Q: The target is a helix-turn-helix protein from an unclassified Pedobacter.

Target sequence: MDAKRIVAGNVKKYRLALGLSLRKFATISDCELSQITRIENGEVNTTVNTIFKLANALGIKPAQLLEE

Starting nanobody, numbered sequentially: EVQLVESGGGLVQPGGSLRLSCAASGVTSSTNVMGWFRQAPGKGREFVATHLRTRTFSRTNYADSVKGRFTISRDNAGNSVYLQMNSLRAEDTAVYYCLFAEQDTSDPAIVYEYWGQGTQVTVSS

The predicted pose of the binder on its target:
């Protein structure tokens, strides 16, 4: 299982569950819109710091972004 | 393919109540999101409420504008979601759309989003 693909789907799933647009999510996570888009497309080998930042914005534990 | 059937909309006076229902068929994953968004005339689609279900937990989320008035719930099988709308106000007038989202079984980066046809809720004195 490709870790980039797992993170991509989880980020999108949790974002949708909060009713957040890509633009709003980029704002609250302090990430560029293009970065969020590429992460959700499974194109980015996301750093540990970024995973923690995204999880914090989503109100979840970082481990939940890595869950299969 | 997931299909969604919405019901429960209608005309109600301010302060009244309505209960929306959405039934999903063709669900393939136990990890999914169900919920409601709404769209008033001339406005964009707005988040209302969701129920997230994962392998290990579940969580409900509400827009600030509906907290305390709306309650989202799911049936025991998890294939239907309900929105109890109490203390309705004129600003709640919109077409309410059911959302269902689930990850592809082979590629977790692919998240399918399905939307219902919409049900009209009108709050008018």
């Amino acid at each position: 299982m490709d870790a980039k693909r797992i993170v991509a789907g989880n980020v999108k799933k949790y974002r949708l569950a909060l009713g957040l647009s890509l633009r709003k999510f980029a704002t609250i996570s302090d990430c560029e819109l293009s970065q969020i888009t590429r992460i959700e497309n499974g194109e980015v080998n996301t750093t540990v710091n970024t995973i923690f930042k995204l999880a914090n914005a989503l109100g979840i534990k970082p481990a939940q972004l890595l869950e299969e | 393919e997931v299909q969604l059937v919405e019901s429960g909309g209608g005309l109600v006076q301010p302060g009244g109540s309505l209960r929306l229902s959405c039934a999903a068929s063709g669900v393939t994953s136990s990890t999914n999101v169900m919920g409601w968004f709404r769209q008033a005339p001339g406005k964009g689609r707005e988040f209302v409420a969701t129920h997230l279900r994962t392998r290990t937990f579940s969580r409900t989320n509400y827009a600030d504008s509906v907290k305390g008035r709306f309650t989202i719930s799911r049936d025991n099988a998890g294939n239907s979601v309900y929105l109890q709308m109490n203390s309705l106000r004129a600003e709640d007038t919109a077409v309410y759309y059911c959302l269902f989202a689930e990850q592809d079984t082979s590629d977790p980066a692919i998240v399918y989003e399905y939307w219902g046809q919409g049900t009209q809720v009108t709050v008018s004195s």

A: All structures and binding effects here are predictions; none come from measurements.

Q: How does the binder replacement R55K alter the interaction?

A: The predicted interaction is essentially unaltered. In CDR2, Arg55 forms a salt bridge with the target's Glu67, whereas lysine only grazes Glu68. That bridge seems dispensable, and the starting design remains the parent sequence.

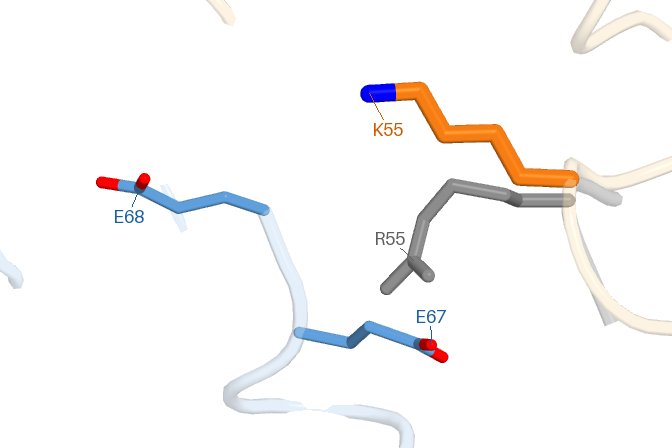
R55K beside target Glu67 and Glu68, with the old side chain gray, the new one orange and target residues blue. Here and below, any dashes link polar atoms that lie close in one sampled model; the text goes by what most predictions agree on, which may be fewer bonds.

Q: Is binding diminished in the L52I variant?

A: No, it is predicted to be enhanced. Leu52 in CDR2 rests against the target's Lys13 and Tyr14; isoleucine keeps those contacts and adds Ala17, so its branched shape may fit this helix better. Elsewhere, binder Thr56 gains a hydrogen bond to target Glu67. This becomes the parent sequence.

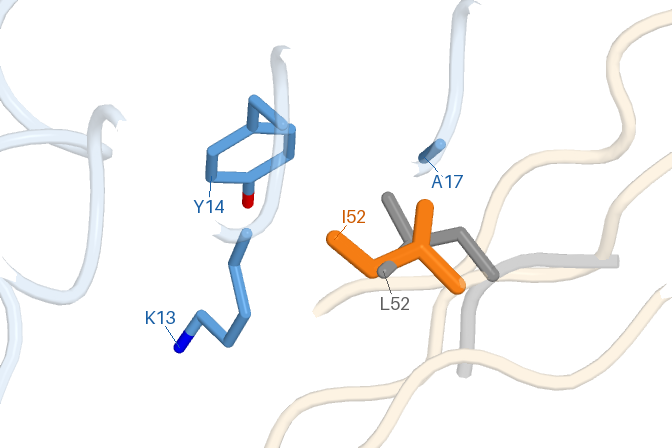
L52I with target Lys13, Tyr14 and Ala17.

Q: Is binding lost with F57W and R59K together?

A: No, the prediction is a gain. Like phenylalanine, Trp57 in CDR2 lies against the target's Tyr14 and Gln64, but it also reaches Ile60 and hydrogen-bonds to Glu67. Lys59 gives up arginine's hydrogen bonds to the target backbone at Leu58 and Gly59. The larger ring and its NH could explain the gain, but neither replacement is tested alone. Both are carried forward.

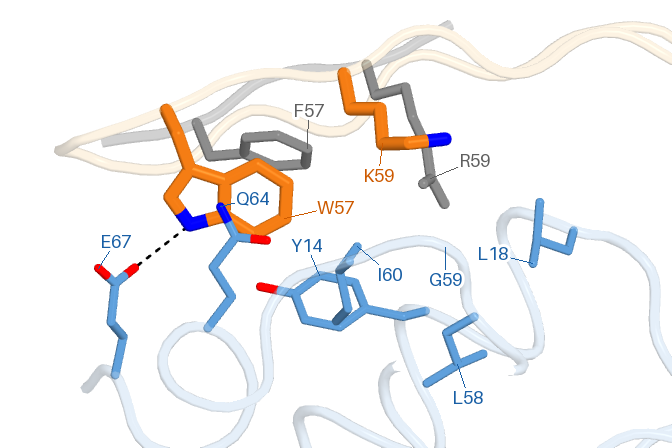
F57W and R59K with target residues including Tyr14, Gly59, Ile60, Gln64 and Glu67.

Q: Assume L99D is introduced. Is binding predicted to drop?

A: Yes, sharply. Leu99 in CDR3 only brushes the target's Leu16, yet aspartate leaves no reliable bound arrangement. So slight a contact hardly explains this; leucine may support the binder's own structure. Leu99 stays.

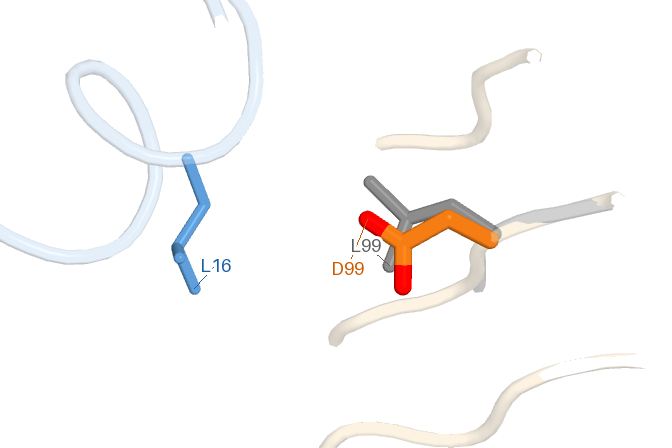
L99D, laid onto the parent's pose, near target Leu16.

Q: Does I52E compromise binding relative to the parent sequence?

A: Yes, severely, according to the prediction. Ile52 sits against the target's Tyr14 and Ala17, and with glutamate the complex cannot be modelled with confidence. Burying a charge on this largely nonpolar patch is probably costly, so isoleucine is kept.

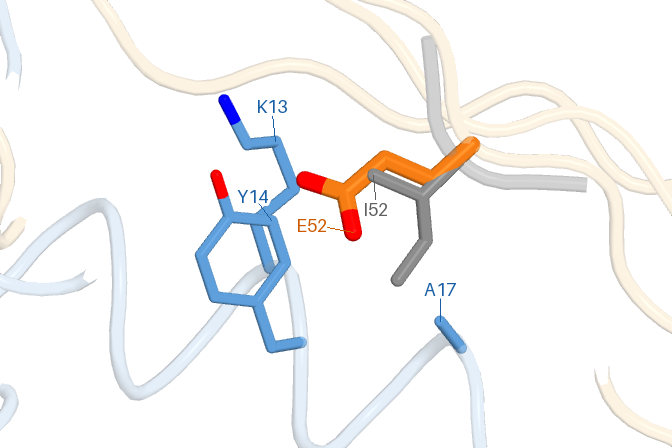
I52E, overlaid on the parent's pose, with target Lys13, Tyr14 and Ala17.

Q: How do W57G and Q103E together alter the interaction?

A: The predicted interaction is greatly diminished. Glycine loses the ring's contacts with the target's Tyr14, Ile60, Gln64 and Glu67. In CDR3, Glu103 trades glutamine's hydrogen bond to target Lys13 for a salt bridge and loses contact with Gly9. The missing ring is a plausible cause, though the effects cannot be separated. Neither replacement is kept.

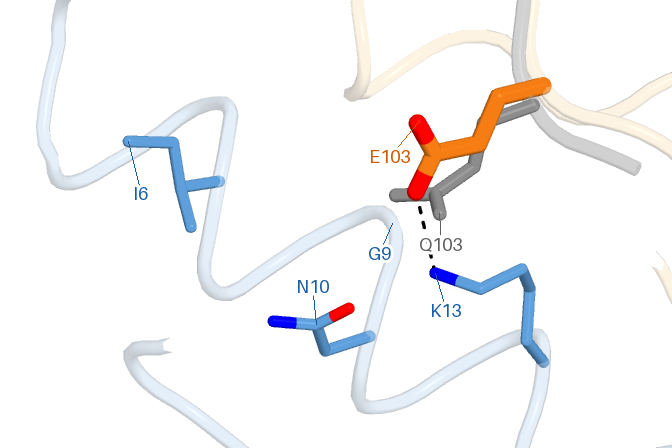
Q103E with target Ile6, Gly9, Asn10 and Lys13.

Q: Is binding diminished in the A101V variant?

A: No, modelled binding is enhanced. Ala101 in CDR3 scarcely reaches the target's Lys13, while valine nestles against both Lys13 and Leu16. Its extra methyl groups probably fill spare room between lysine's hydrocarbon stem and the leucine. Val101 joins the parent sequence.

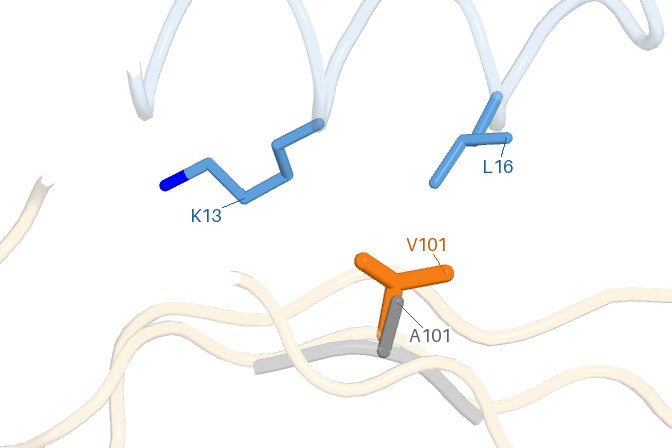
A101V with target Lys13 and Leu16.

Q: Is binding lost with P108A?

A: No, it is predicted to be preserved. Pro108 in CDR3 touches the target's Met1, Arg5 and Ile6, and alanine retains only Ile6. Binder Arg55 also loses the hydrogen bond it now makes to the backbone of target Glu68. These contacts appear to matter little, but without a gain, proline stays.

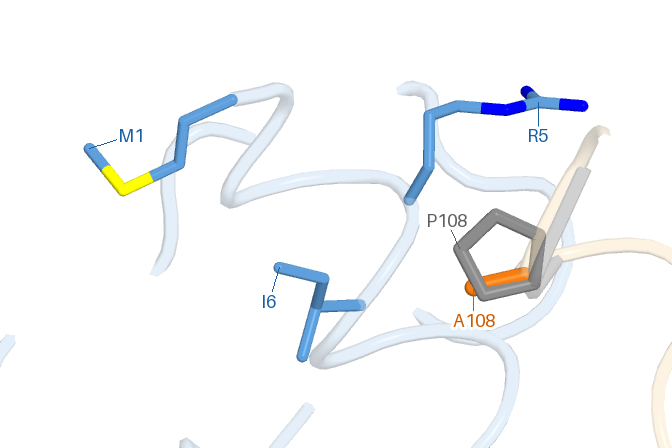
P108A with target Met1, Arg5 and Ile6.

Q: Suppose D107R is introduced. Is binding predicted to drop?

A: Yes, steeply. Asp107 in CDR3 forms a salt bridge with the target's Arg5, while arginine finds no stable contact. The reversal probably turns attraction into repulsion, and the parent sequence stands.

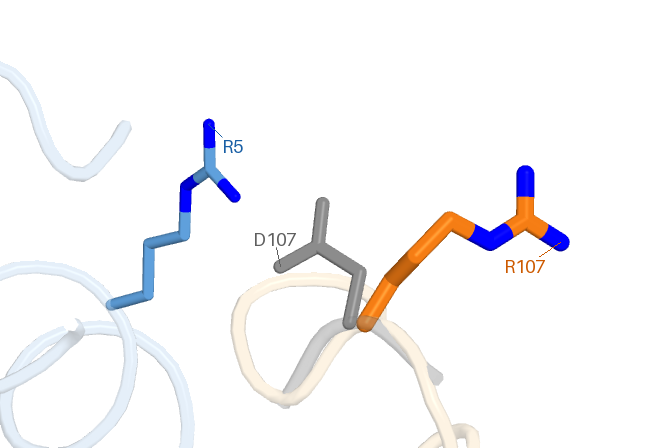
D107R near target Arg5.

Q: Do D107G and A109I together compromise binding?

A: Yes, the predicted loss is large. In the parent, Asp107 pairs with the target's Arg5, while Ala109 lies against that residue and shares a backbone-to-backbone hydrogen bond with it. The variant has no dependable pose. Glycine removes the charge and isoleucine may crowd the helix, but either could be responsible. Both are discarded.

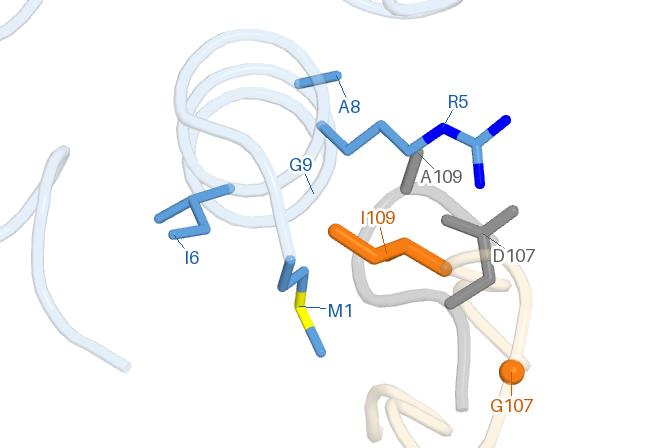
D107G and A109I with target Met1, Arg5, Ile6, Ala8 and Gly9.

Q: How does A109P alter the interaction?

A: The computed interaction is much diminished, with no trustworthy pose. Proline lacks a backbone NH and restricts the loop's shape, either of which could disrupt Ala109's hydrogen bond with the target's Arg5. Alanine stays.

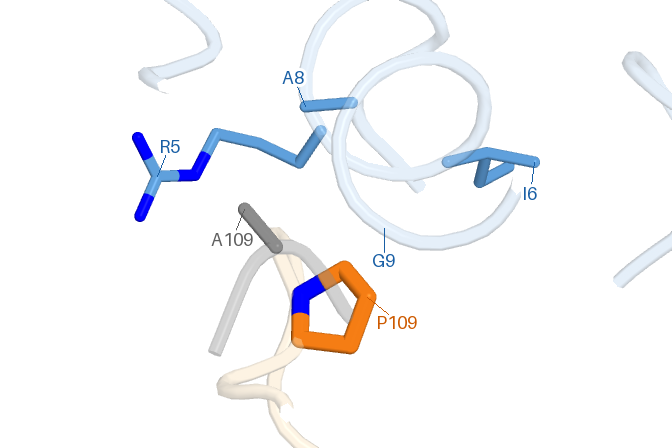
A109P, placed on the parent's pose, with target Arg5, Ile6, Ala8 and Gly9.

Q: Is binding diminished in the E113D variant?

A: No, predicted binding is about the same. Glu113 in CDR3 leans on the target's Leu16, which the shorter aspartate only skims. Its salt bridge to target Lys12 in the starting design is already absent from the parent, so there may be little to lose. Glutamate is retained.

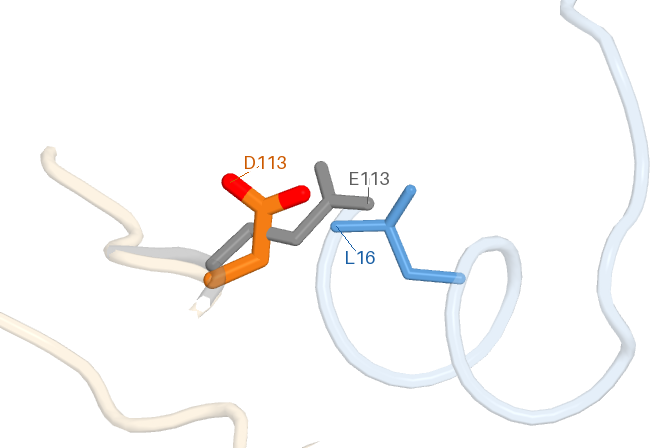
E113D near target Leu16.

Q: Is binding lost with R55K in the current parent sequence?

A: No, it is expected to hold. Lysine drops arginine's hydrogen bond to the backbone of target Glu68 and makes no lasting contact; binder Gln103 also loses a hydrogen bond to target Asn10. Neither bond looks essential, and the parent is unchanged.

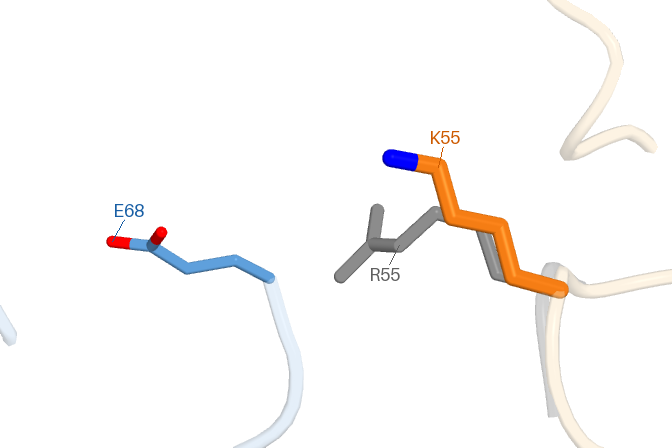
R55K near target Glu68.

Q: Assume D107K is introduced. Is binding predicted to drop?

A: Yes, though less than with arginine. The salt bridge to the target's Arg5 disappears, as do the hydrogen bonds from binder Ala109 to Arg5, Gln103 to Asn10 and Arg55 to Glu68. A positive charge again seems unwelcome beside Arg5, so aspartate stays.

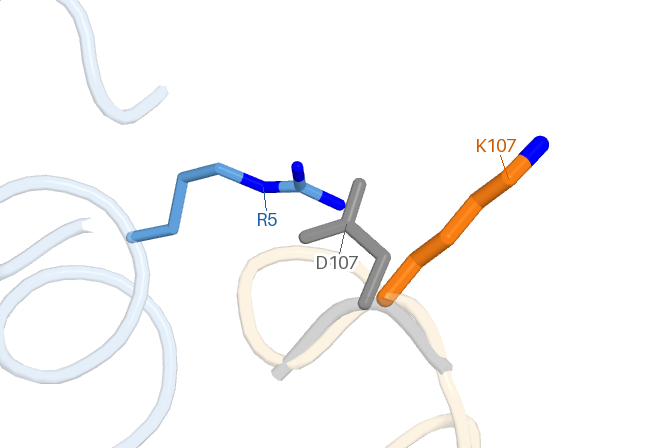
D107K near target Arg5.

Q: Does R55D compromise binding relative to the parent sequence?

A: No, it roughly matches it in the prediction. Aspartate loses the hydrogen bond to the backbone of target Glu68 and settles on no other partner. Tolerance of either charge suggests that this position is peripheral. Arg55 remains.

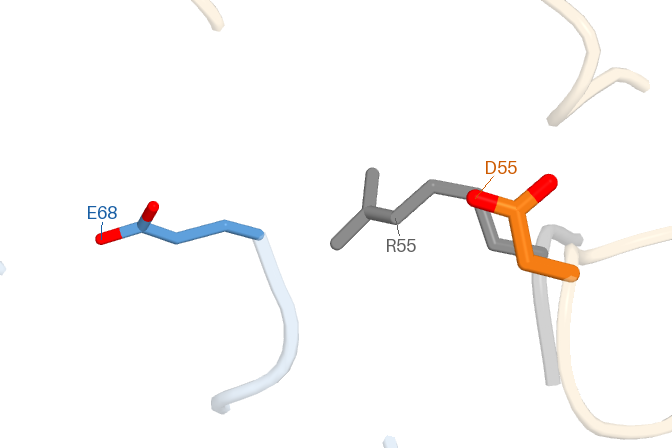
R55D near target Glu68.

Q: How does L99R alter the interaction?

A: The predicted interaction is diminished. Where leucine makes only glancing contact with the target's Leu16, arginine presses against it and hydrogen-bonds to its backbone, so the contacts do not explain the decline. Together with the aspartate result, this suggests that the site tolerates charge poorly. Leucine is kept.

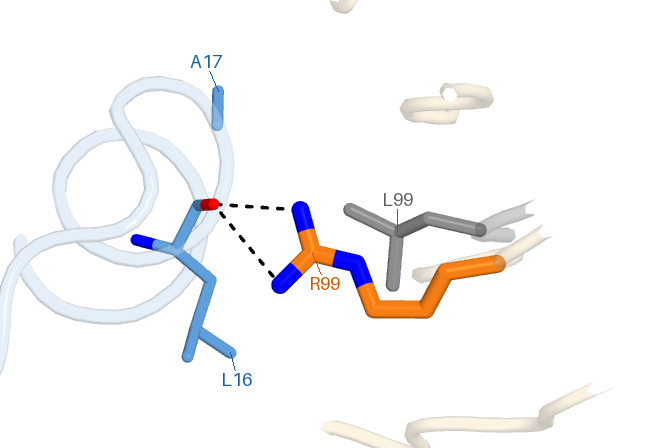
L99R with target Leu16 and Ala17.

Q: Which design comes out best overall?

A: The one carrying L52I, F57W, R59K and A101V. It is predicted to bind far better than the starting design, with a confidently modelled interface.

Its sequence is: EVQLVESGGGLVQPGGSLRLSCAASGVTSSTNVMGWFRQAPGKGREFVATHIRTRTWSKTNYADSVKGRFTISRDNAGNSVYLQMNSLRAEDTAVYYCLFVEQDTSDPAIVYEYWGQGTQVTVSS

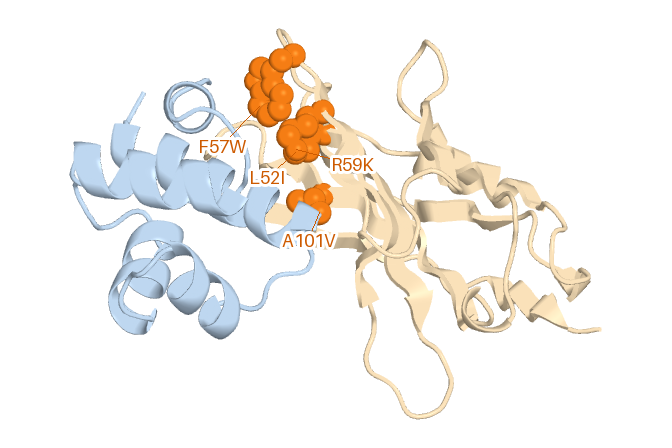
The whole final complex, with the target pale blue, the binder pale orange and side chains that differ from the start as orange spheres.

Q: What does this target want from a binder?

A: The predictions favor close nonpolar packing along the target helix bearing Lys13, Tyr14, Leu16 and Ala17, with branched side chains such as binder Ile52 and Val101. Beside them, they favor a large aromatic at binder position 57, against target Tyr14 and Gln64 and hydrogen-bonded to Glu67, although tryptophan's benefit appears only together with Lys59.

At the target's Arg5, they favor an acidic side chain at binder position 107 and, apparently, a small residue with a free backbone NH at 109. Binder Val33, Phe37, Phe47, Thr50 and Asn61 cover the target's Ala17 to Gly19, and Val111 covers Gly9 and Lys12, but these positions are untested.

Binder positions 55, 108 and 113 tolerate the replacements tried. The predictions argue against glutamate at 52, either charge in place of Leu99, a positive charge at 107, proline at 109, and the pairs W57G with Q103E and D107G with A109I.